The target is a PadR family transcriptional regulator.

Target sequence: MYEPQQWPHRHGACGCHGPGAGGRREGFIQPCLLLLLLEKPAHGYELLDRLGDFGLAEADPGGIYRNLKRLEEEGYIASTWETGGPGPARKEYRVTPEGEDLLHAWANALTQQKKNLERFLARYQGYFGAKGGEA

Starting minibinder sequence: SEREEKYHRMAYKLYRLAEYLAERTTRLPGITREKIRRLFDHLDEGEYFFRNGIGEENDDAVQDLLDDMRDVVDDEDDDDLVDEAREEYDAL

Every structure and outcome here is computed, and none is measured.

Binder F40, in helix 2, rests against target G44, Y45 and P61. Is F40W predicted to disrupt association with the target?

Yes, modelled association suffers, and the starting design remains the current lead. The mutant has no reliable bound pose. The larger ring may be hard to accommodate in this particular sequence, but there are no contacts to confirm that.

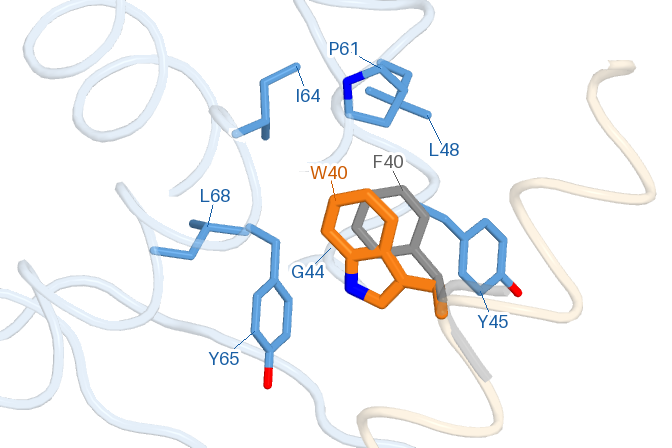
F40W is shown with the old side chain in gray, the new one in orange, and target G44, Y45, L48, P61, I64, Y65 and L68 in blue. These views use one predicted model apiece and draw its polar contacts as dashes; only those that persist from model to model count as bonds in the text.

Binder E23, in helix 1, forms a salt bridge with target R66, while L81, in binder helix 4, has no stable target contact. Do E23Q and L81F together help, hurt or make no difference?

They hurt predicted binding badly and leave the pose uncertain. Glutamine lacks the charge that pairs with arginine, and phenylalanine might disturb the binder's own packing, so either replacement could be responsible.

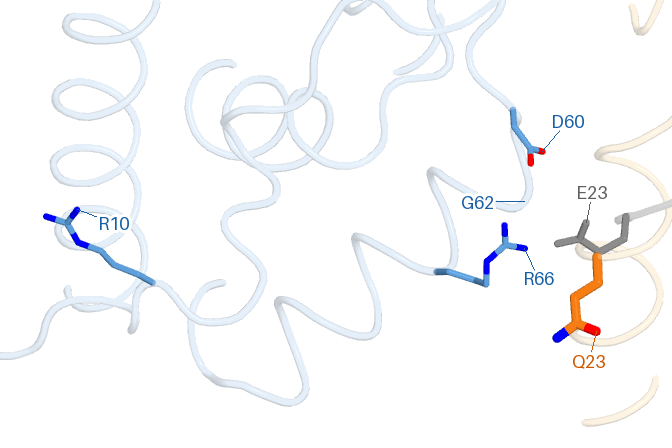
E23Q is shown near target R10, D60, G62 and R66.

Binder E88, in helix 4, makes no lasting contact with the target. Does E88L raise, lower or preserve binding?

It lowers predicted binding sharply, and no dependable pose emerges. Trading a charged side chain for a greasy one might unsettle the binder itself, though the contacts offer no explanation.

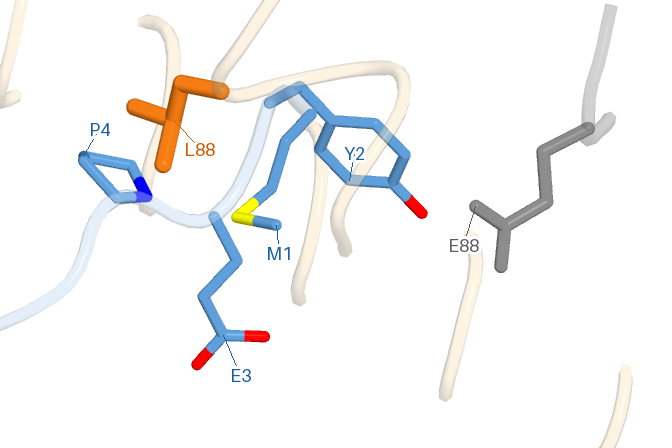
The E88L mutant is laid onto the earlier design's pose, near target M1, Y2, E3 and P4.

Binder Y20, in helix 1, has no consistent partner on the target. Is Y20F positive, negative or null for affinity?

Strongly negative, by prediction, so the starting design stays. Only a hydroxyl is removed, yet the mutant cannot be placed on the target with any certainty. The interface contacts do not reveal why.

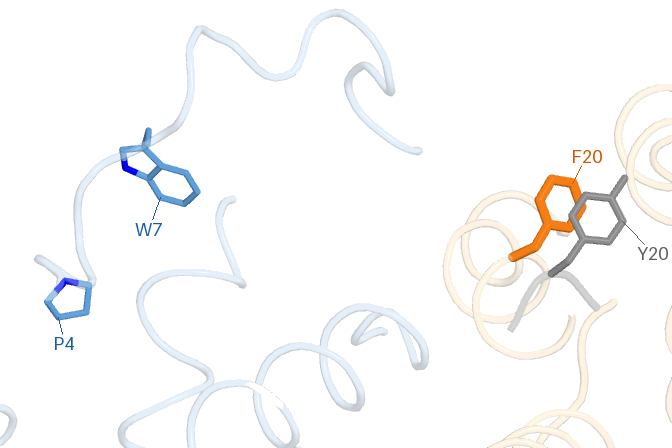
Y20F is shown with target P4 and W7.

Binder A22, in helix 1, has no stable contact with the target. Does A22F make the binder less effective?

No, it is predicted to bind far more effectively, and this mutant becomes the current lead. F22 lies against target P61, G62 and Y65. Binder E19 gains packing and a hydrogen bond with Y65, while binder E47 loses its hydrogen bond to that tyrosine. The ring probably fills space that alanine cannot reach, covering the flat surface that proline and glycine offer.

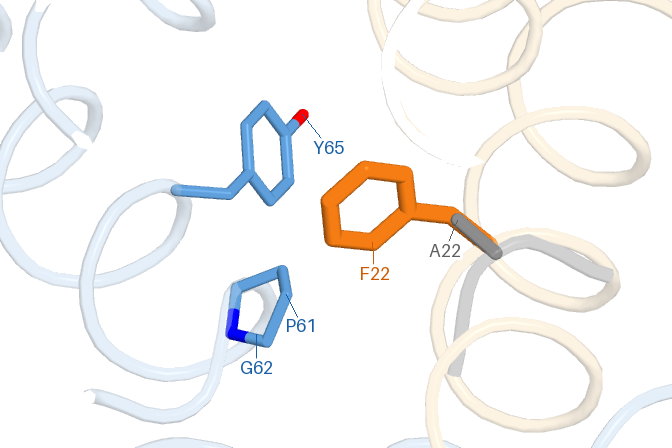
A22F is shown beside target P61, G62 and Y65.

In binder helix 2, F40 touches target G44, Y45 and P61, and binder E45 touches target P88. How would F40W with E45Q change the interaction?

They would strengthen it, according to the prediction, and both join A22F in the current lead. W40 contacts target G44, Y45, L48, I64, Y65 and L68, while Q45 keeps P88 and hydrogen-bonds to the backbone of target A89. Packing is lost between binder F22 and target Y65, and between binder R33 and target L48.

The broad indole seems suited to this hydrophobic patch. However, F40W alone fares worse in the starting design, so its value may depend on F22, Q45 or both, and neither new replacement can take sole credit.

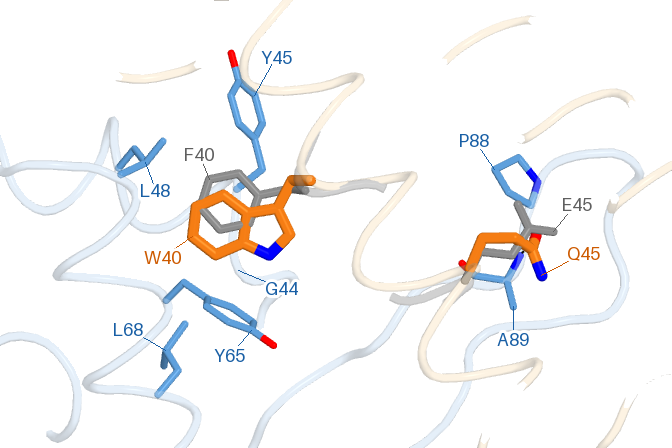
F40W and E45Q are shown with target G44, Y45, L48, Y65, L68, P88 and A89.

Binder G30, in a loop, and N58, in helix 3, both lack regular target contacts. Do G30D and N58G disrupt association?

Yes, predicted association is severely disrupted. Neither new residue engages the target, but the pose moves. Binder Y12 meets target P4, Q6 and W7, binder E19 and R27 lose their salt bridges to target K69 and D60, and binder I36 leaves target Y45. Removing a flexible loop glycine or adding one to a helix could distort the scaffold.

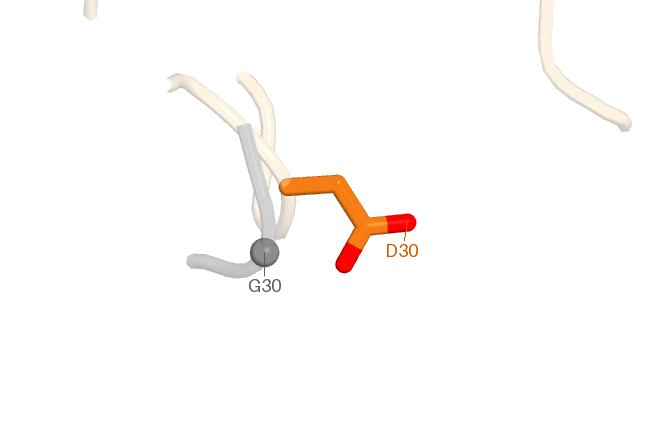
G30D is shown with the old binder laid onto the new pose and no target residue close enough to draw.

Binder Y15, in helix 1, hydrogen-bonds to target Y65. Is Y15V helpful, harmful or neutral?

Harmful to computed binding, so Y15 stays. V15 makes no lasting target contact, presumably because it is too short and has no hydroxyl to offer.

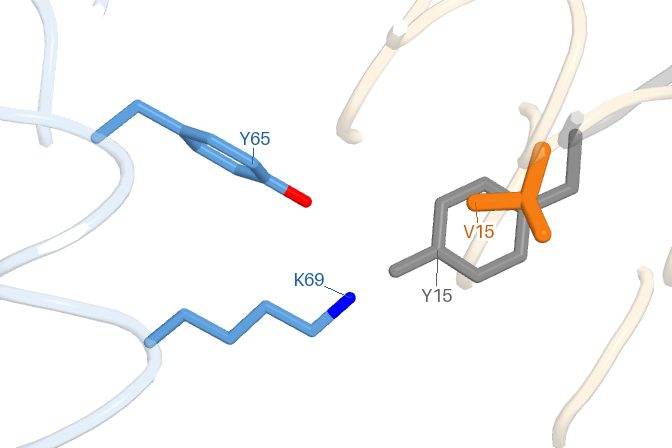
Y15V is shown near target Y65 and K69.

In the current lead, D41 of helix 2 forms a salt bridge with target R90. Does D41Q raise, lower or preserve binding?

It roughly preserves predicted binding and is not carried forward. Q41 gives up the salt bridge and leans on target P88. Either the charge pair contributes little or the new packing makes up for it.

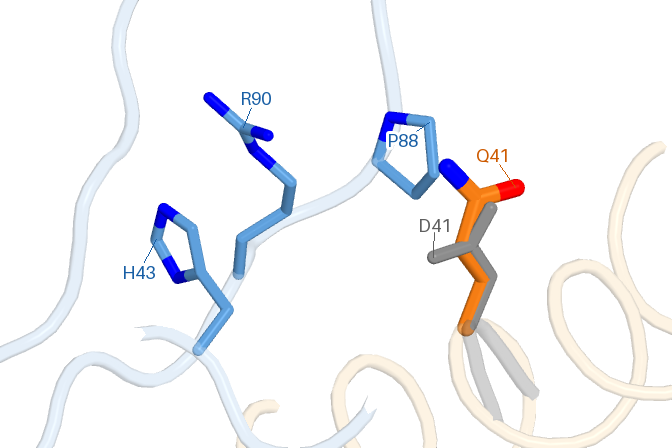
D41Q is shown with target H43, P88 and R90.

Binder D44, in helix 2, sits against target R90 and K91 and hydrogen-bonds to the K91 backbone. Is D44K positive, negative or null for affinity?

Very negative for expected affinity, with no trustworthy pose. Lysine would bring a positive charge beside these basic residues and cannot accept a hydrogen bond as aspartate does, which probably explains the loss.

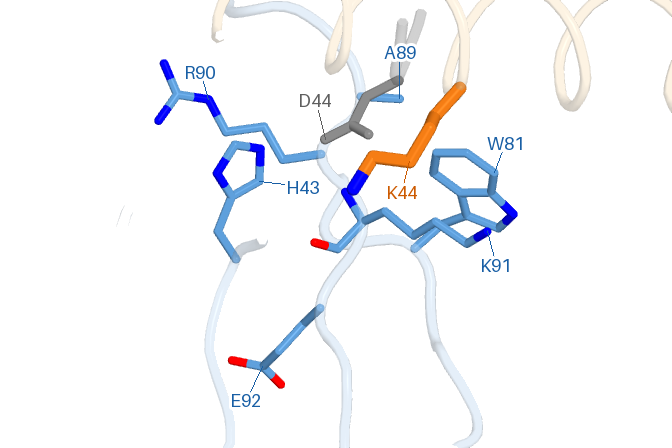
The D44K mutant is laid onto the earlier design's pose, among target H43, W81, A89, R90, K91 and E92.

Binder E19, in helix 1, packs against and hydrogen-bonds to target Y65, and pairs with target K69. Does E19Y make the binder less effective?

No, it is predicted to be about equally effective, and the current lead keeps E19. In a shifted pose, Y19 touches target W7 and Y65 and hydrogen-bonds to target R66. Binder Y15 also reaches W7, and binder E47 pairs with K69. These gains may offset the costs, which include binder R51 nearing the like-charged K69 and binder I36 leaving target Y45.

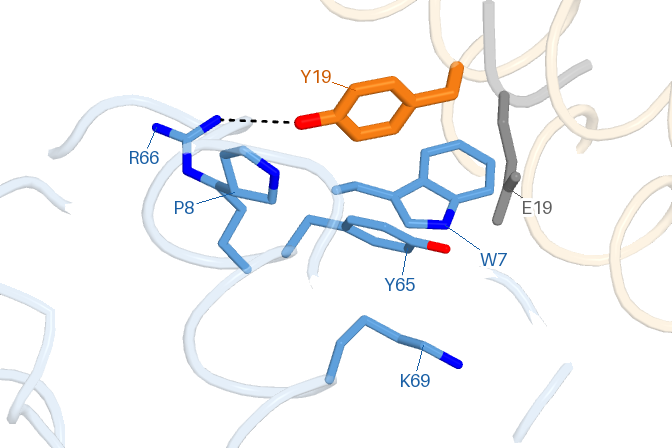
E19Y is shown with target W7, P8, Y65, R66 and K69.

Binder E23 and D41 form salt bridges with target R66 and R90, respectively. How would E23R with D41P change the interaction?

They would greatly weaken the modelled interaction. R23 faces the like charge of R66, and P41 rests on target P88. As the pose shifts, binder R27 loses its salt bridge to target D60, although binder R33 gains hydrogen bonds to the backbone of target L48 and A57. Charge repulsion and a proline straining helix 2 are both plausible causes.

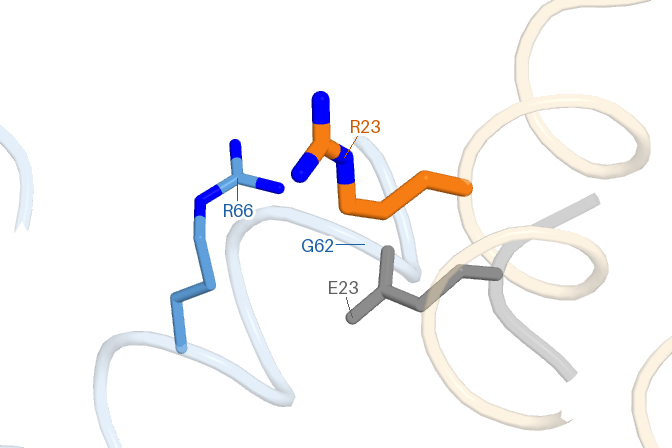
E23R is shown beside target G62 and R66.

In the current lead, F22 covers target P61 and G62. Does F22L disrupt association?

Yes, predicted association weakens, and F22 is retained. L22 touches target Y65 instead, while binder Y15 loses its hydrogen bond to Y65 and binder E23 its salt bridge to target R66. With both alanine and leucine trailing phenylalanine, this position appears to favor a large, flat ring.

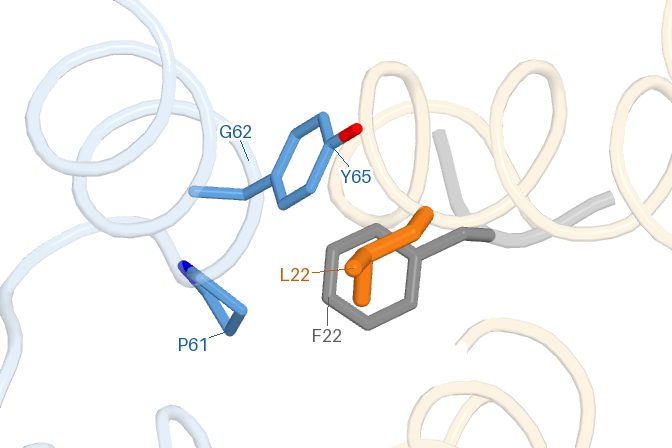
F22L is shown with target P61, G62 and Y65.

Binder E47, in helix 2, lies against target W81 and K91, forming a salt bridge with K91 despite the nearby negative charge of target E72. Does E47L help, hurt or make no difference?

It hurts computed binding greatly. L47 keeps only W81 and the pose moves, separating binder E19 from target Y65 and breaking the bridge from binder R27 to target D60. Pairing with K91 apparently outweighs any repulsion from E72.

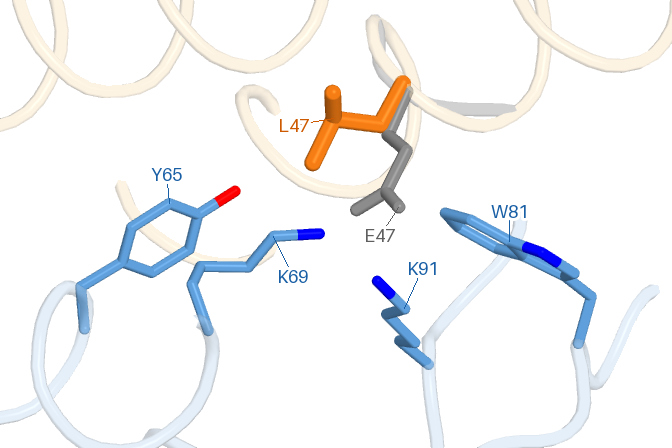
E47L is shown among target Y65, K69, W81 and K91.

In binder helix 2, D41 pairs with target R90, and Y48 spreads over target W81, T83 and A89. Do D41P and Y48A raise, lower or preserve binding?

They lower predicted binding steeply. P41 only grazes target P88 and A89, and A48 retains just W81. New contacts elsewhere, including a hydrogen bond from binder Y15 to target K69, do not compensate. Lost aromatic packing, a proline within the helix or both may be to blame.

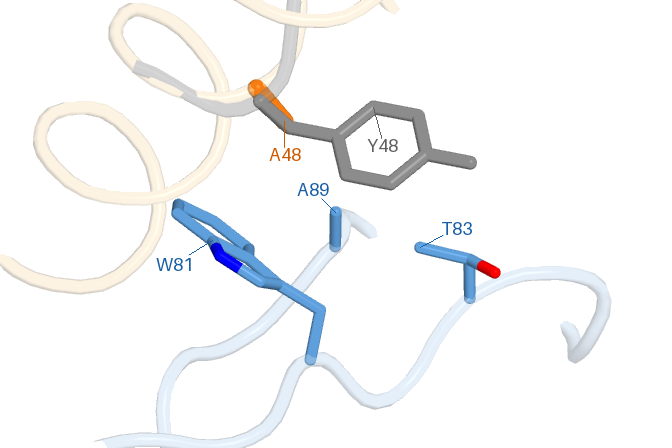
Y48A is shown beside target W81, T83 and A89.

Binder N52, in helix 2, only brushes target W81. Is N52D positive, negative or null for affinity?

Strongly negative in the prediction. D52 has no stable target contact, the pose changes, and binder I36 and D41 lose their links to target Y45 and R90. The added charge might alter how the helix sits, but the faint original contact does not explain so large an effect.

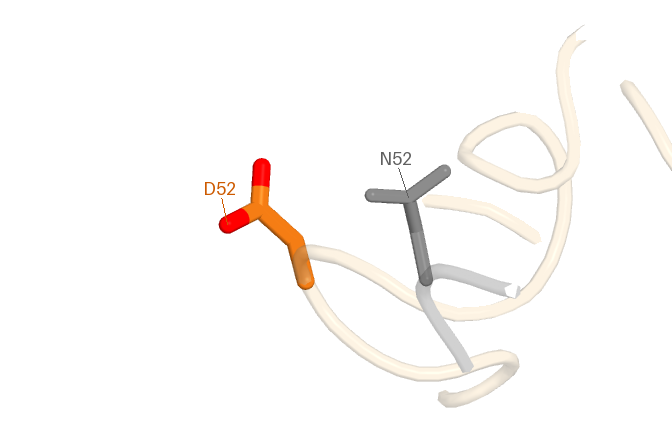
N52D is shown with the old binder laid onto the new pose and no target residue near enough to appear.

Binder D41 pairs with target R90, while binder D44 contacts R90 and K91, including the K91 backbone. Do D41Y and D44L make the binder less effective?

Yes, it is expected to bind far less effectively. Y41 meets target P88, and L44 meets target W81 and K91, but the salt bridge and backbone hydrogen bond are gone. Binder E19 and T26 also part from target Y65 and P61. Since D41Q is tolerated, losing D44 is the likelier cause, although the bulky tyrosine could contribute.

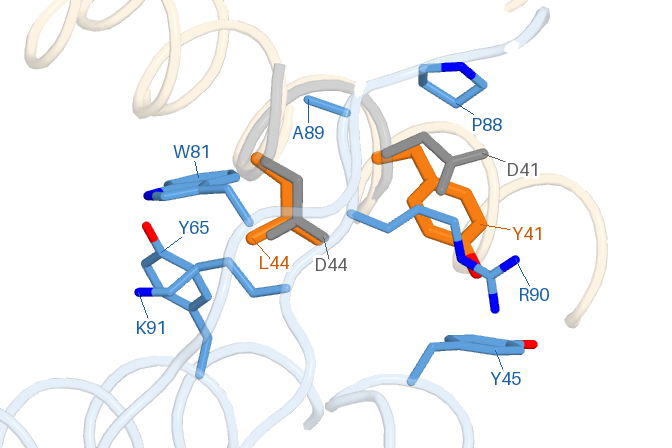
D44L and D41Y are shown with target Y45, Y65, W81, P88, A89, R90 and K91.

The best design overall carries A22F, F40W and E45Q, and is predicted to bind far better than the starting design.

Its sequence is: SEREEKYHRMAYKLYRLAEYLFERTTRLPGITREKIRRLWDHLDQGEYFFRNGIGEENDDAVQDLLDDMRDVVDDEDDDDLVDEAREEYDAL

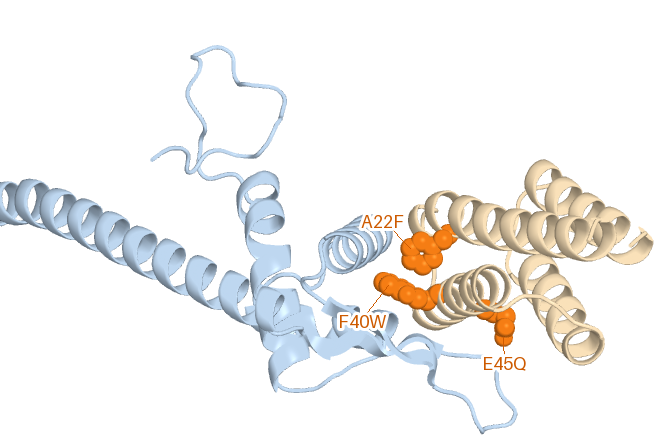
The whole final complex is shown with the target in pale blue, the binder in pale orange and the side chains that differ from the start as orange spheres.

Against this target, the predictions favor an aromatic center on binder helices 1 and 2. Phenylalanine at 22 covers target P61 and G62. Tryptophan at 40, in the company of F22 and Q45, reaches the hydrophobic patch around target L48, I64, Y65 and L68. Nearby, binder Y15 supplies a hydrogen bond to target Y65, and farther along the interface binder Y48 covers target W81.

Around that center, they favor polar side chains matched to the target's charges and exposed backbone: acidic binder D44 and E47 at target K91, probably binder E23 at target R66, and binder Q45 at target A89. Binder positions 19 and 41 are more forgiving, accepting tyrosine and glutamine, respectively.

The predictions disfavor smaller side chains at binder positions 15 and 22, lysine at 44 and leucine at 47. Paired replacements also cast suspicion on losing the acid at 23, placing proline at 41 and trimming the ring at 48. Binder Y20, N52 and E88 are best kept too, since a residue with little or no target contact can still matter greatly to predicted binding.